# Reading the interface of a minibinder against a bacterial phosphatase

The target was bacterial D,D-heptose 1,7-bisphosphate phosphatase: MSRRPAVFLDRDGTLNPDRPGWYLTHPKQMRVYKRAPAALKLLRAAGFRLVVVTNQSGLGRGYLDEPTLGRIHAKLRRLLAAGGARLDGIYYCPHHPDVRCSCRKPLAALARKAVRELGLTLEGSVVIGDKPADMGLARALGVPGVLVLTGHGRHFRRKSAALKPAAVRRDVLGAARWVTENLK

The starting design was a 65-residue minibinder: QDEDEIEFDEDDAEIFRLYRRIRRLEENGVTTEEDRERLERLKDQFRAAIRKRHRKYDKEEEEEQ

Backbone model:
Amino acid sequence: MSRRPAVFLDRDGTLNPDRPGWYLTHPKQMRVYKRAPAALKLLRAAGFRLVVVTNQSGLGRGYLDEPTLGRIHAKLRRLLAAGGARLDGIYYCPHHPDVRCSCRKPLAALARKAVRELGLTLEGSVVIGDKPADMGLARALGVPGVLVLTGHGRHFRRKSAALKPAAVRRDVLGAARWVTENLK
Amino acid sequence: QDEDEIEFDEDDAEIFRLYRRIRRLEENGVTTEEDRERLERLKDQFRAAIRKRHRKYDKEEEEEQ
Repeated sequence: MSRRPAVFLDRDGTLNPDRPGWYLTHPKQMRVYKRAPAALKLLRAAGFRLVVVTNQSGLGRGYLDEPTLGRIHAKLRRLLAAGGARLDGIYYCPHHPDVRCSCRKPLAALARKAVRELGLTLEGSVVIGDKPADMGLARALGVPGVLVLTGHGRHFRRKSAALKPAAVRRDVLGAARWVTENLK
Repeated sequence: QDEDEIEFDEDDAEIFRLYRRIRRLEENGVTTEEDRERLERLKDQFRAAIRKRHRKYDKEEEEEQ
């Protein structure tokens, strides 16, 4: 049985709106970008499994707890389902940035855990995100990274020539189109 | 722009004001005991503002039941 490639997606700034200092700490704050369900549907129709890998430092900072994060992720799945889209997994790092953990992006441990648990292949896989940590994750996995300009992406595009994304796209749907055109 | 999709209220405004003050202090360097004490007070206020917003959302959910 053939293992499927994955799209590893950031959450904040890629699937849902984000900005510095806001912190998404309650399900009432969760909204998805209007074009996110269409992007995910396109990627799934192209044969990709869809895996969120997200750094959730609010846990380590004490801004929310694990049960609340679970409610946030249940709402994320519900909002995507309303647009006909499904995620195959959600993986997160709970640590404060000052903790030298083994899972915070750009470290690849969470993505590799998803590969094992979901039976994926990295060949043909891609990372989509709006931050340097996402491009670093792509590099650590040996896969292309697509930078989106939502969330923090415009800021880091100017500062991030060293990141060397395989592509830069306006949003997650633009990234999904690039993926299907170039990695099919 | 998708940045306008976040709708802010008075609680978010307070959180952003505290965030910017914390960032500014950290960027200027925390070199004195006075600066360290001020930073810790701001971080305490930031956490309290987030908890206040959280309680507001919990109450709104209850009222929607």

The site consisted mostly of target loops, including Pro17 to Tyr23, Thr25, His26, Arg31 to Lys34, Gly62 and Tyr63. Target helices added Lys28, Gln29 and Arg71, among others. The surface thus mixed aromatic rings, accessible backbone and positive charges.

The binder's opening loop and first helix lay against the region around target Trp22. Its second helix ran from target Tyr23 and Tyr63 toward target Lys28 and Arg71.

All structures and outcomes here were predicted by a model, and none was checked by experiment. Each trial made several substitutions in the current lead, the best design up to that point. Below, target residues are labelled as such, and all others belong to the binder.

## Trial 1: positions 5, 54 and 57

Changing Glu5 to Gly, His54 to Asn and Tyr57 to Leu left predicted binding essentially unchanged, so the starting design remained the current lead.

On the second helix, Leu57 rested against target His26, Lys28 and Gln29 as tyrosine had, suggesting that a ring was not essential there. Asn54 traded packing against target His26 for a hydrogen bond to target Thr25. Loop position 5 only grazed target Arg31 in either form.

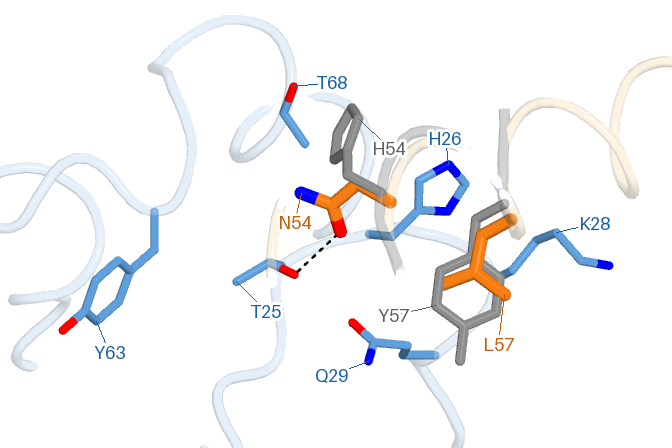
Tyr57 to Leu and His54 to Asn, with old side chains in gray, new ones in orange, and target residues including Thr25, His26 and Lys28 in blue. Only one of the repeated predictions is pictured each time, with dashes for its possible hydrogen bonds; the text goes by what most predictions agree on, which may be fewer bonds.

## Trial 2: positions 12, 16 and 50

With Asp12 to Glu, Phe16 to Arg and Ile50 to Thr, predicted binding was greatly reduced, and the set was discarded.

Phe16, on the first helix, had lain against target Arg19, Gly21 and Trp22. The binder now shifted, placing Arg16 by target Tyr23 and Tyr63. Glu12 lacked aspartate's hydrogen bond to target Trp22, while Thr50 lost isoleucine's packing against target Thr25 and Tyr63. Making two hydrophobic contact residues polar plausibly loosened both helices.

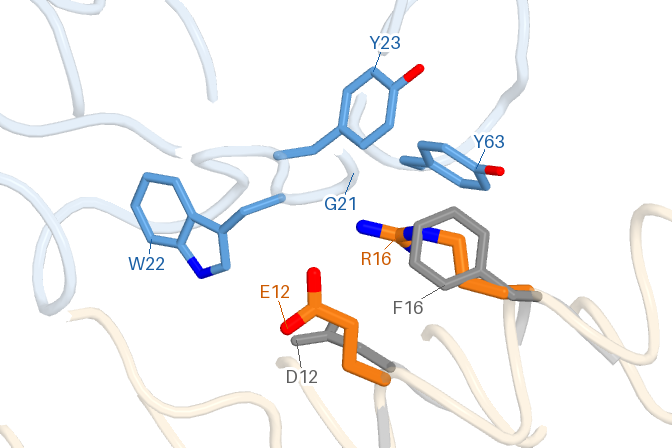
Phe16 to Arg and Asp12 to Glu near target Trp22, Tyr23 and Tyr63, with the old binder overlaid on the new pose.

## Trial 3: positions 15, 16 and 58

Ile15 to Val, Phe16 to Glu and Asp58 to Tyr together reduced predicted binding sharply and were not kept.

Glu16 formed a salt bridge with target Arg19 but gave up the packing against target Gly21 and Trp22. A surface ion pair competes with water and often repays little of a lost hydrophobic contact. Tyr58 also forfeited the hydrogen bond to target His26, another possible cost, while position 15 stayed marginal.

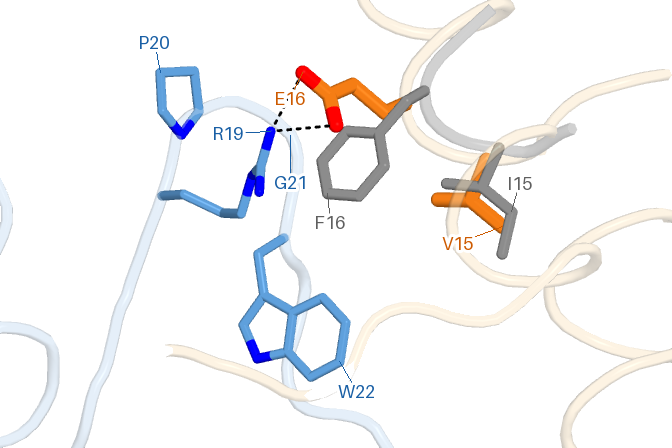
Phe16 to Glu and Ile15 to Val beside target Arg19, Gly21 and Trp22.

## Trial 4: positions 8 and 9

Substituting Phe8 to Tyr and Asp9 to Thr improved predicted binding, and this design became the current lead.

Both positions lay in the opening loop. Tyr8 added a hydroxyl and kept the ring's contacts with target Arg19 and Trp22, while position 9 made no lasting contact before or after. Arg20 came close to target Arg19, normally an unfavorable pairing. The contacts therefore did not explain the gain.

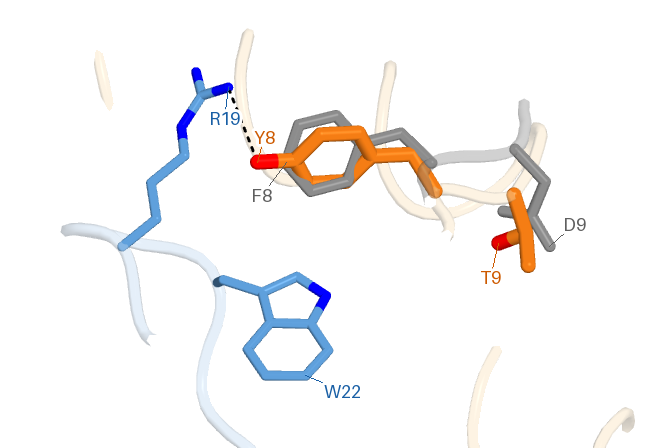
Phe8 to Tyr and Asp9 to Thr with target Arg19 and Trp22.

## Trial 5: positions 3, 16 and 61

After Glu3 to Lys, Phe16 to Met and Glu61 to Asp, predicted binding was much reduced, and the current lead stood.

Glu61, late in the second helix, had touched target His26 and Lys28 and formed a salt bridge with target Arg71. Aspartate, one carbon shorter, paired with target Lys28 instead. The lost reach may have mattered, although Asp58 took up a bridge to target Arg71. Met16 still met target Gly21 and Trp22, and Lys3 lost only faint contacts.

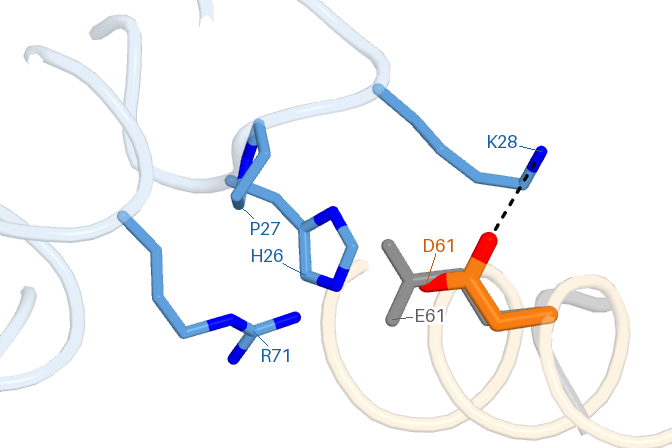
Glu61 to Asp among target His26, Lys28 and Arg71.

## Trial 6: positions 7, 16 and 46

This trial combined Glu7 to Arg, Phe16 to Met and Phe46 to Ile. Predicted binding was about the same, and nothing was carried forward.

Met16 again covered target Gly21 and Trp22, which made methionine a less likely cause of the previous loss. Ile46, on the second helix, retained target Tyr63 but no longer reached target Tyr23. Arg7 gave up the salt bridge to target Arg31, hinting that this loop contact was dispensable.

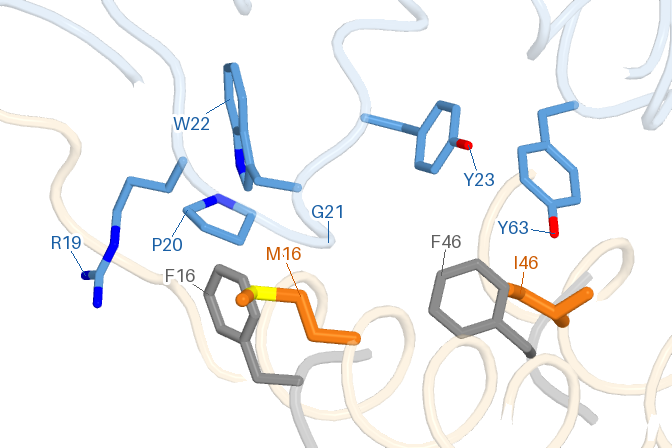
Phe16 to Met and Phe46 to Ile with target Gly21, Trp22, Tyr23 and Tyr63.

## Trial 7: positions 46, 53 and 57

Phe46 to Glu, Arg53 to His and Tyr57 to Val greatly reduced predicted binding and were dropped.

The binder could not be placed reliably, so only the old contacts offered clues. Phe46 had nestled against target Tyr23 and Tyr63, and Tyr57 against target His26, Lys28 and Gln29. Arg53 had hydrogen-bonded to target Thr25 and the backbone of target Trp22 and Tyr23. Altering all three probably removed too much support from the second helix.

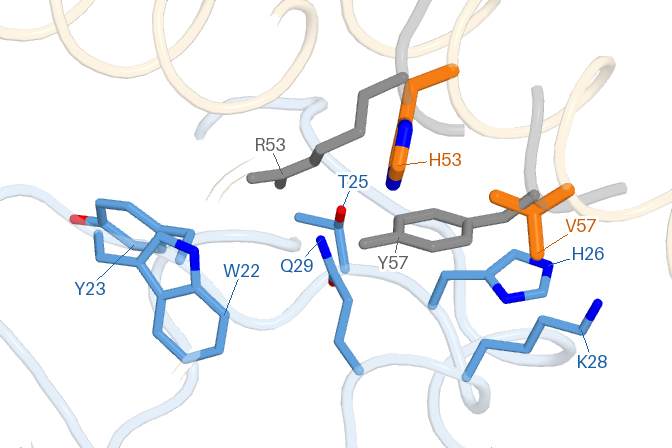
Tyr57 to Val and Arg53 to His with target Trp22, Tyr23, Thr25 and His26.

## Trial 8: positions 7, 8 and 46

With Glu7 to Asn, Tyr8 to Arg and Phe46 to Leu, predicted binding was effectively unchanged, and the current lead was retained.

Leu46 reached both target Tyr23 and Tyr63, so an aliphatic side chain apparently could stand in for the ring. Arg8 lost steady contact, but Asn7 settled against target Arg19, and Asp2 and Glu3 engaged target Tyr33. These new loop contacts may have offset the losses.

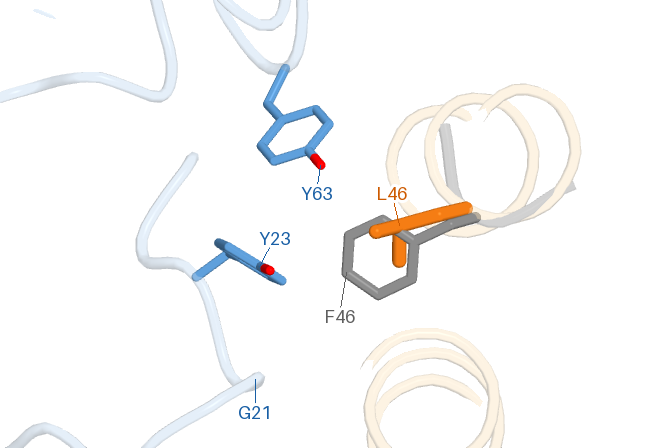
Phe46 to Leu beside target Gly21, Tyr23 and Tyr63.

## Trial 9: positions 16, 60 and 61

The substitutions were Phe16 to Glu, Glu60 to Tyr and Glu61 to Thr. Predicted binding was strongly reduced, so none was adopted.

Glu16 once more exchanged broad packing for a salt bridge to target Arg19. Short, neutral Thr61 lost the bridge to target Arg71 along with its other contacts, and Tyr60 found no steady partner. Positions 16 and 61 could each have contributed.

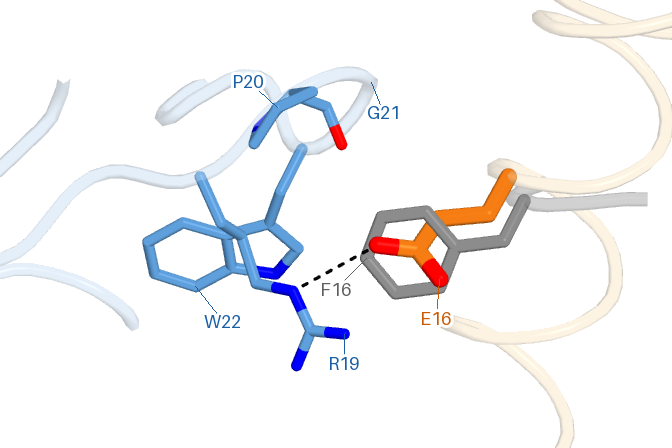
Phe16 to Glu with target Arg19, Pro20, Gly21 and Trp22.

## Trial 10: positions 57 and 61

Pairing Tyr57 to Thr with Glu61 to Gln reduced predicted binding by a wide margin, leaving the current lead in place.

No trustworthy arrangement of the complex emerged. Both original residues had leaned on target His26 and Lys28. Threonine is shorter and more polar than the leucine tolerated earlier, and glutamine has glutamate's length without the charge that paired with target Arg71. Either change might have unseated this end of the helix.

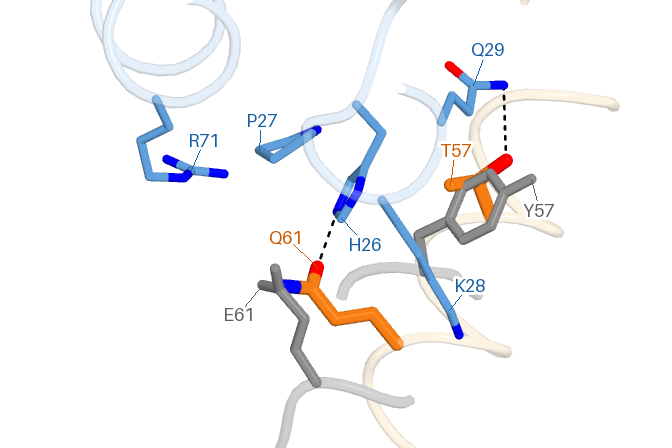
Tyr57 to Thr and Glu61 to Gln with target His26, Lys28, Gln29 and Arg71.

## Trial 11: positions 53, 54 and 58

Following Arg53 to His, His54 to Asn and Asp58 to Ser, predicted binding was greatly reduced, and the variant was set aside.

His53 merely brushed target Gln29 and made none of arginine's hydrogen bonds. By contrast, Asn54 bonded to target Thr25, and Ser58 preserved the bond to target His26. The loss of arginine's long reach was thus the likeliest cause, though Asp12 also lost its bond to target Trp22.

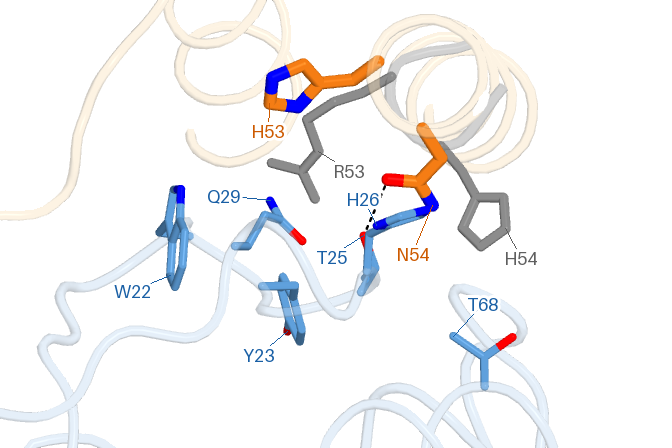
His54 to Asn and Arg53 to His near target Trp22, Tyr23, Thr25 and Gln29.

## Trial 12: positions 1, 54 and 62

Gln1 to Asp, His54 to Asn and Glu62 to Ala improved predicted binding, and all three joined the current lead.

Where histidine had rested on target His26, Asn54 fitted against target Thr25 and hydrogen-bonded to both that residue and the backbone of target Tyr63. Its compact amide may have helped by linking two target loops. However, the same substitution had appeared in trials 1 and 11 without that backbone bond or a gain. Positions 1 and 62 made no steady contact, but their altered charges could also have mattered.

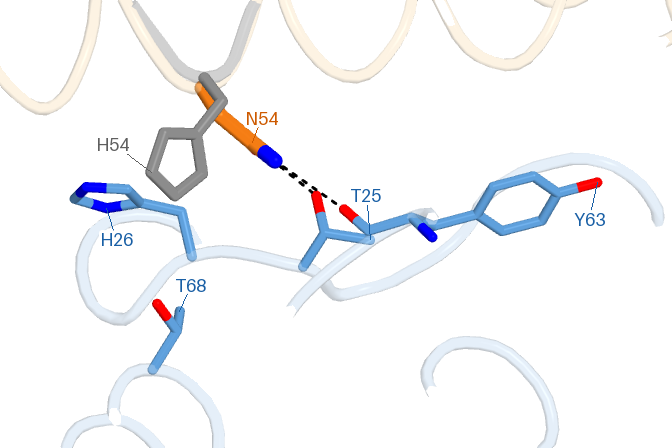
His54 to Asn with target Thr25, His26 and Tyr63.

## Trial 13: positions 53 and 61

Changing Arg53 to Asn and Glu61 to Arg reduced predicted binding severely, and neither substitution was kept.

The shorter Asn53 lost the hydrogen bonds to target Thr25 and the backbone of target Tyr23. Arg61 put a positive charge beside target Arg71, turning a salt bridge into a probable repulsion. Asn54 also lost its backbone bond to target Tyr63.

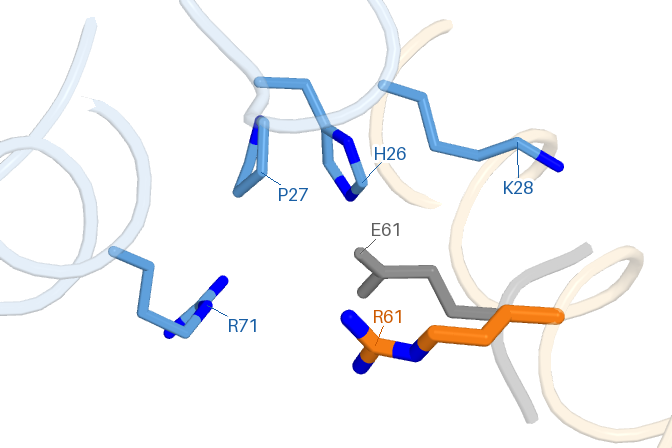
Glu61 to Arg beside target His26, Lys28 and Arg71.

## Trial 14: positions 46, 50 and 54

With Phe46 to Val, Ile50 to Arg and Asn54 to Asp, predicted binding was heavily reduced, so the current lead stayed.

Val46 held neither target Tyr23 nor target Tyr63, perhaps being too small where leucine and isoleucine had sufficed. Arg50 kept contact with target Tyr63 but left target Thr25. Asp54, whose carboxylate cannot donate hydrogen bonds, lost asparagine's bonds and lay against target His26. Any of these neighboring losses could have counted.

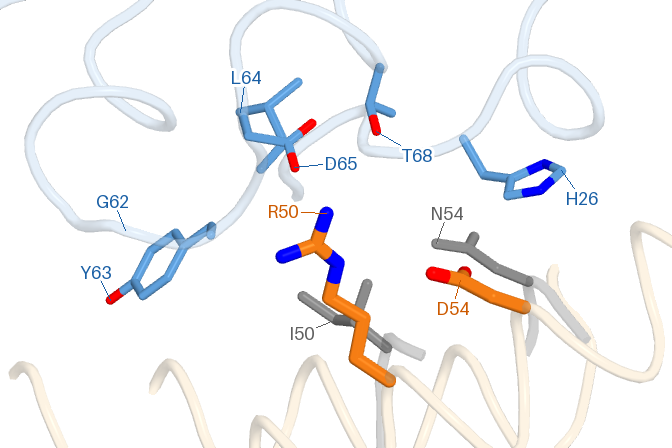
Ile50 to Arg and Asn54 to Asp near target His26, Gly62 and Tyr63, with the old binder overlaid on the new pose.

## Trial 15: positions 4, 51 and 58

Asp4 to Tyr, Arg51 to Leu and Asp58 to Ser left predicted binding roughly unchanged and were not carried forward.

Tyr4 stayed against target Tyr33 but lost a hydrogen bond to the backbone of target Lys34. Leu51 swapped a bond to the backbone of target Gly62 for packing against target Tyr63, possibly an even trade. Ser58 still bonded to target His26, suggesting that this contact needed no charge.

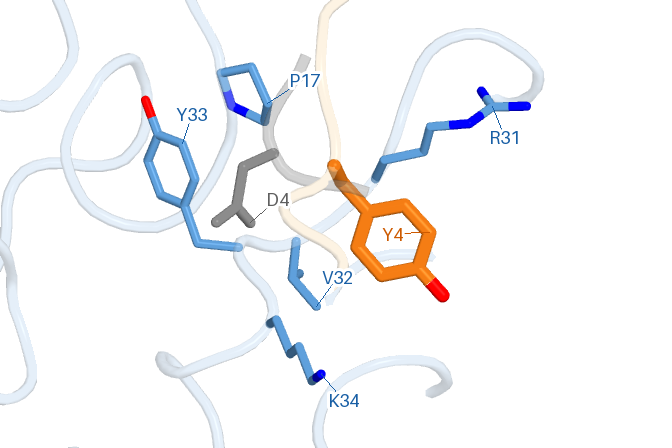
Asp4 to Tyr with target Arg31, Tyr33 and Lys34.

## The resulting design

The best design overall came from trial 12: DDEDEIEYTEDDAEIFRLYRRIRRLEENGVTTEEDRERLERLKDQFRAAIRKRNRKYDKEEAEEQ

It carried Gln1 to Asp, Phe8 to Tyr, Asp9 to Thr, His54 to Asn and Glu62 to Ala. Its predicted binding was improved over the start, and its interface was modelled with confidence.

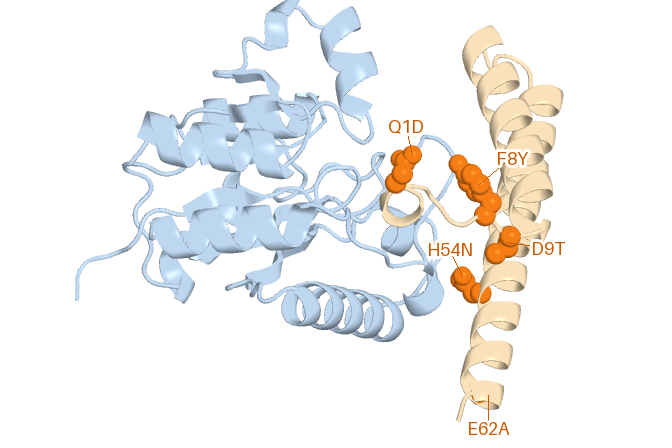
The whole final complex, with the target in pale blue, the binder in pale orange and side chains that differ from the start as orange spheres.

## What this target wants from a binder

Because substitutions always came in groups, these preferences are inferences. The predictions favored sizeable hydrophobic side chains against the target loops: Phe or Met at 16 against target Gly21 and Trp22, and Phe, Leu or Ile at 46, together with Ile50, against target Tyr63. Tyr or Leu at 57 suited target His26, Lys28 and Gln29. Charged or smaller replacements at these positions (Glu, Arg, Val or Thr) appeared only in designs with much weaker predicted binding.

Among polar contacts, the predictions favored Arg53 reaching target Thr25 and the nearby backbone, and Glu61 pairing with target Arg71. Every design that replaced either did far worse, which argued against shortening them or changing their charge. The best design also had Asn54 bridging target Thr25 and Tyr63, and a small hydrogen-bonding residue at 58 facing target His26. The opening loop, where Ile6 was never varied, otherwise appeared more forgiving, though the predictions favored keeping Tyr8 and Thr9 together.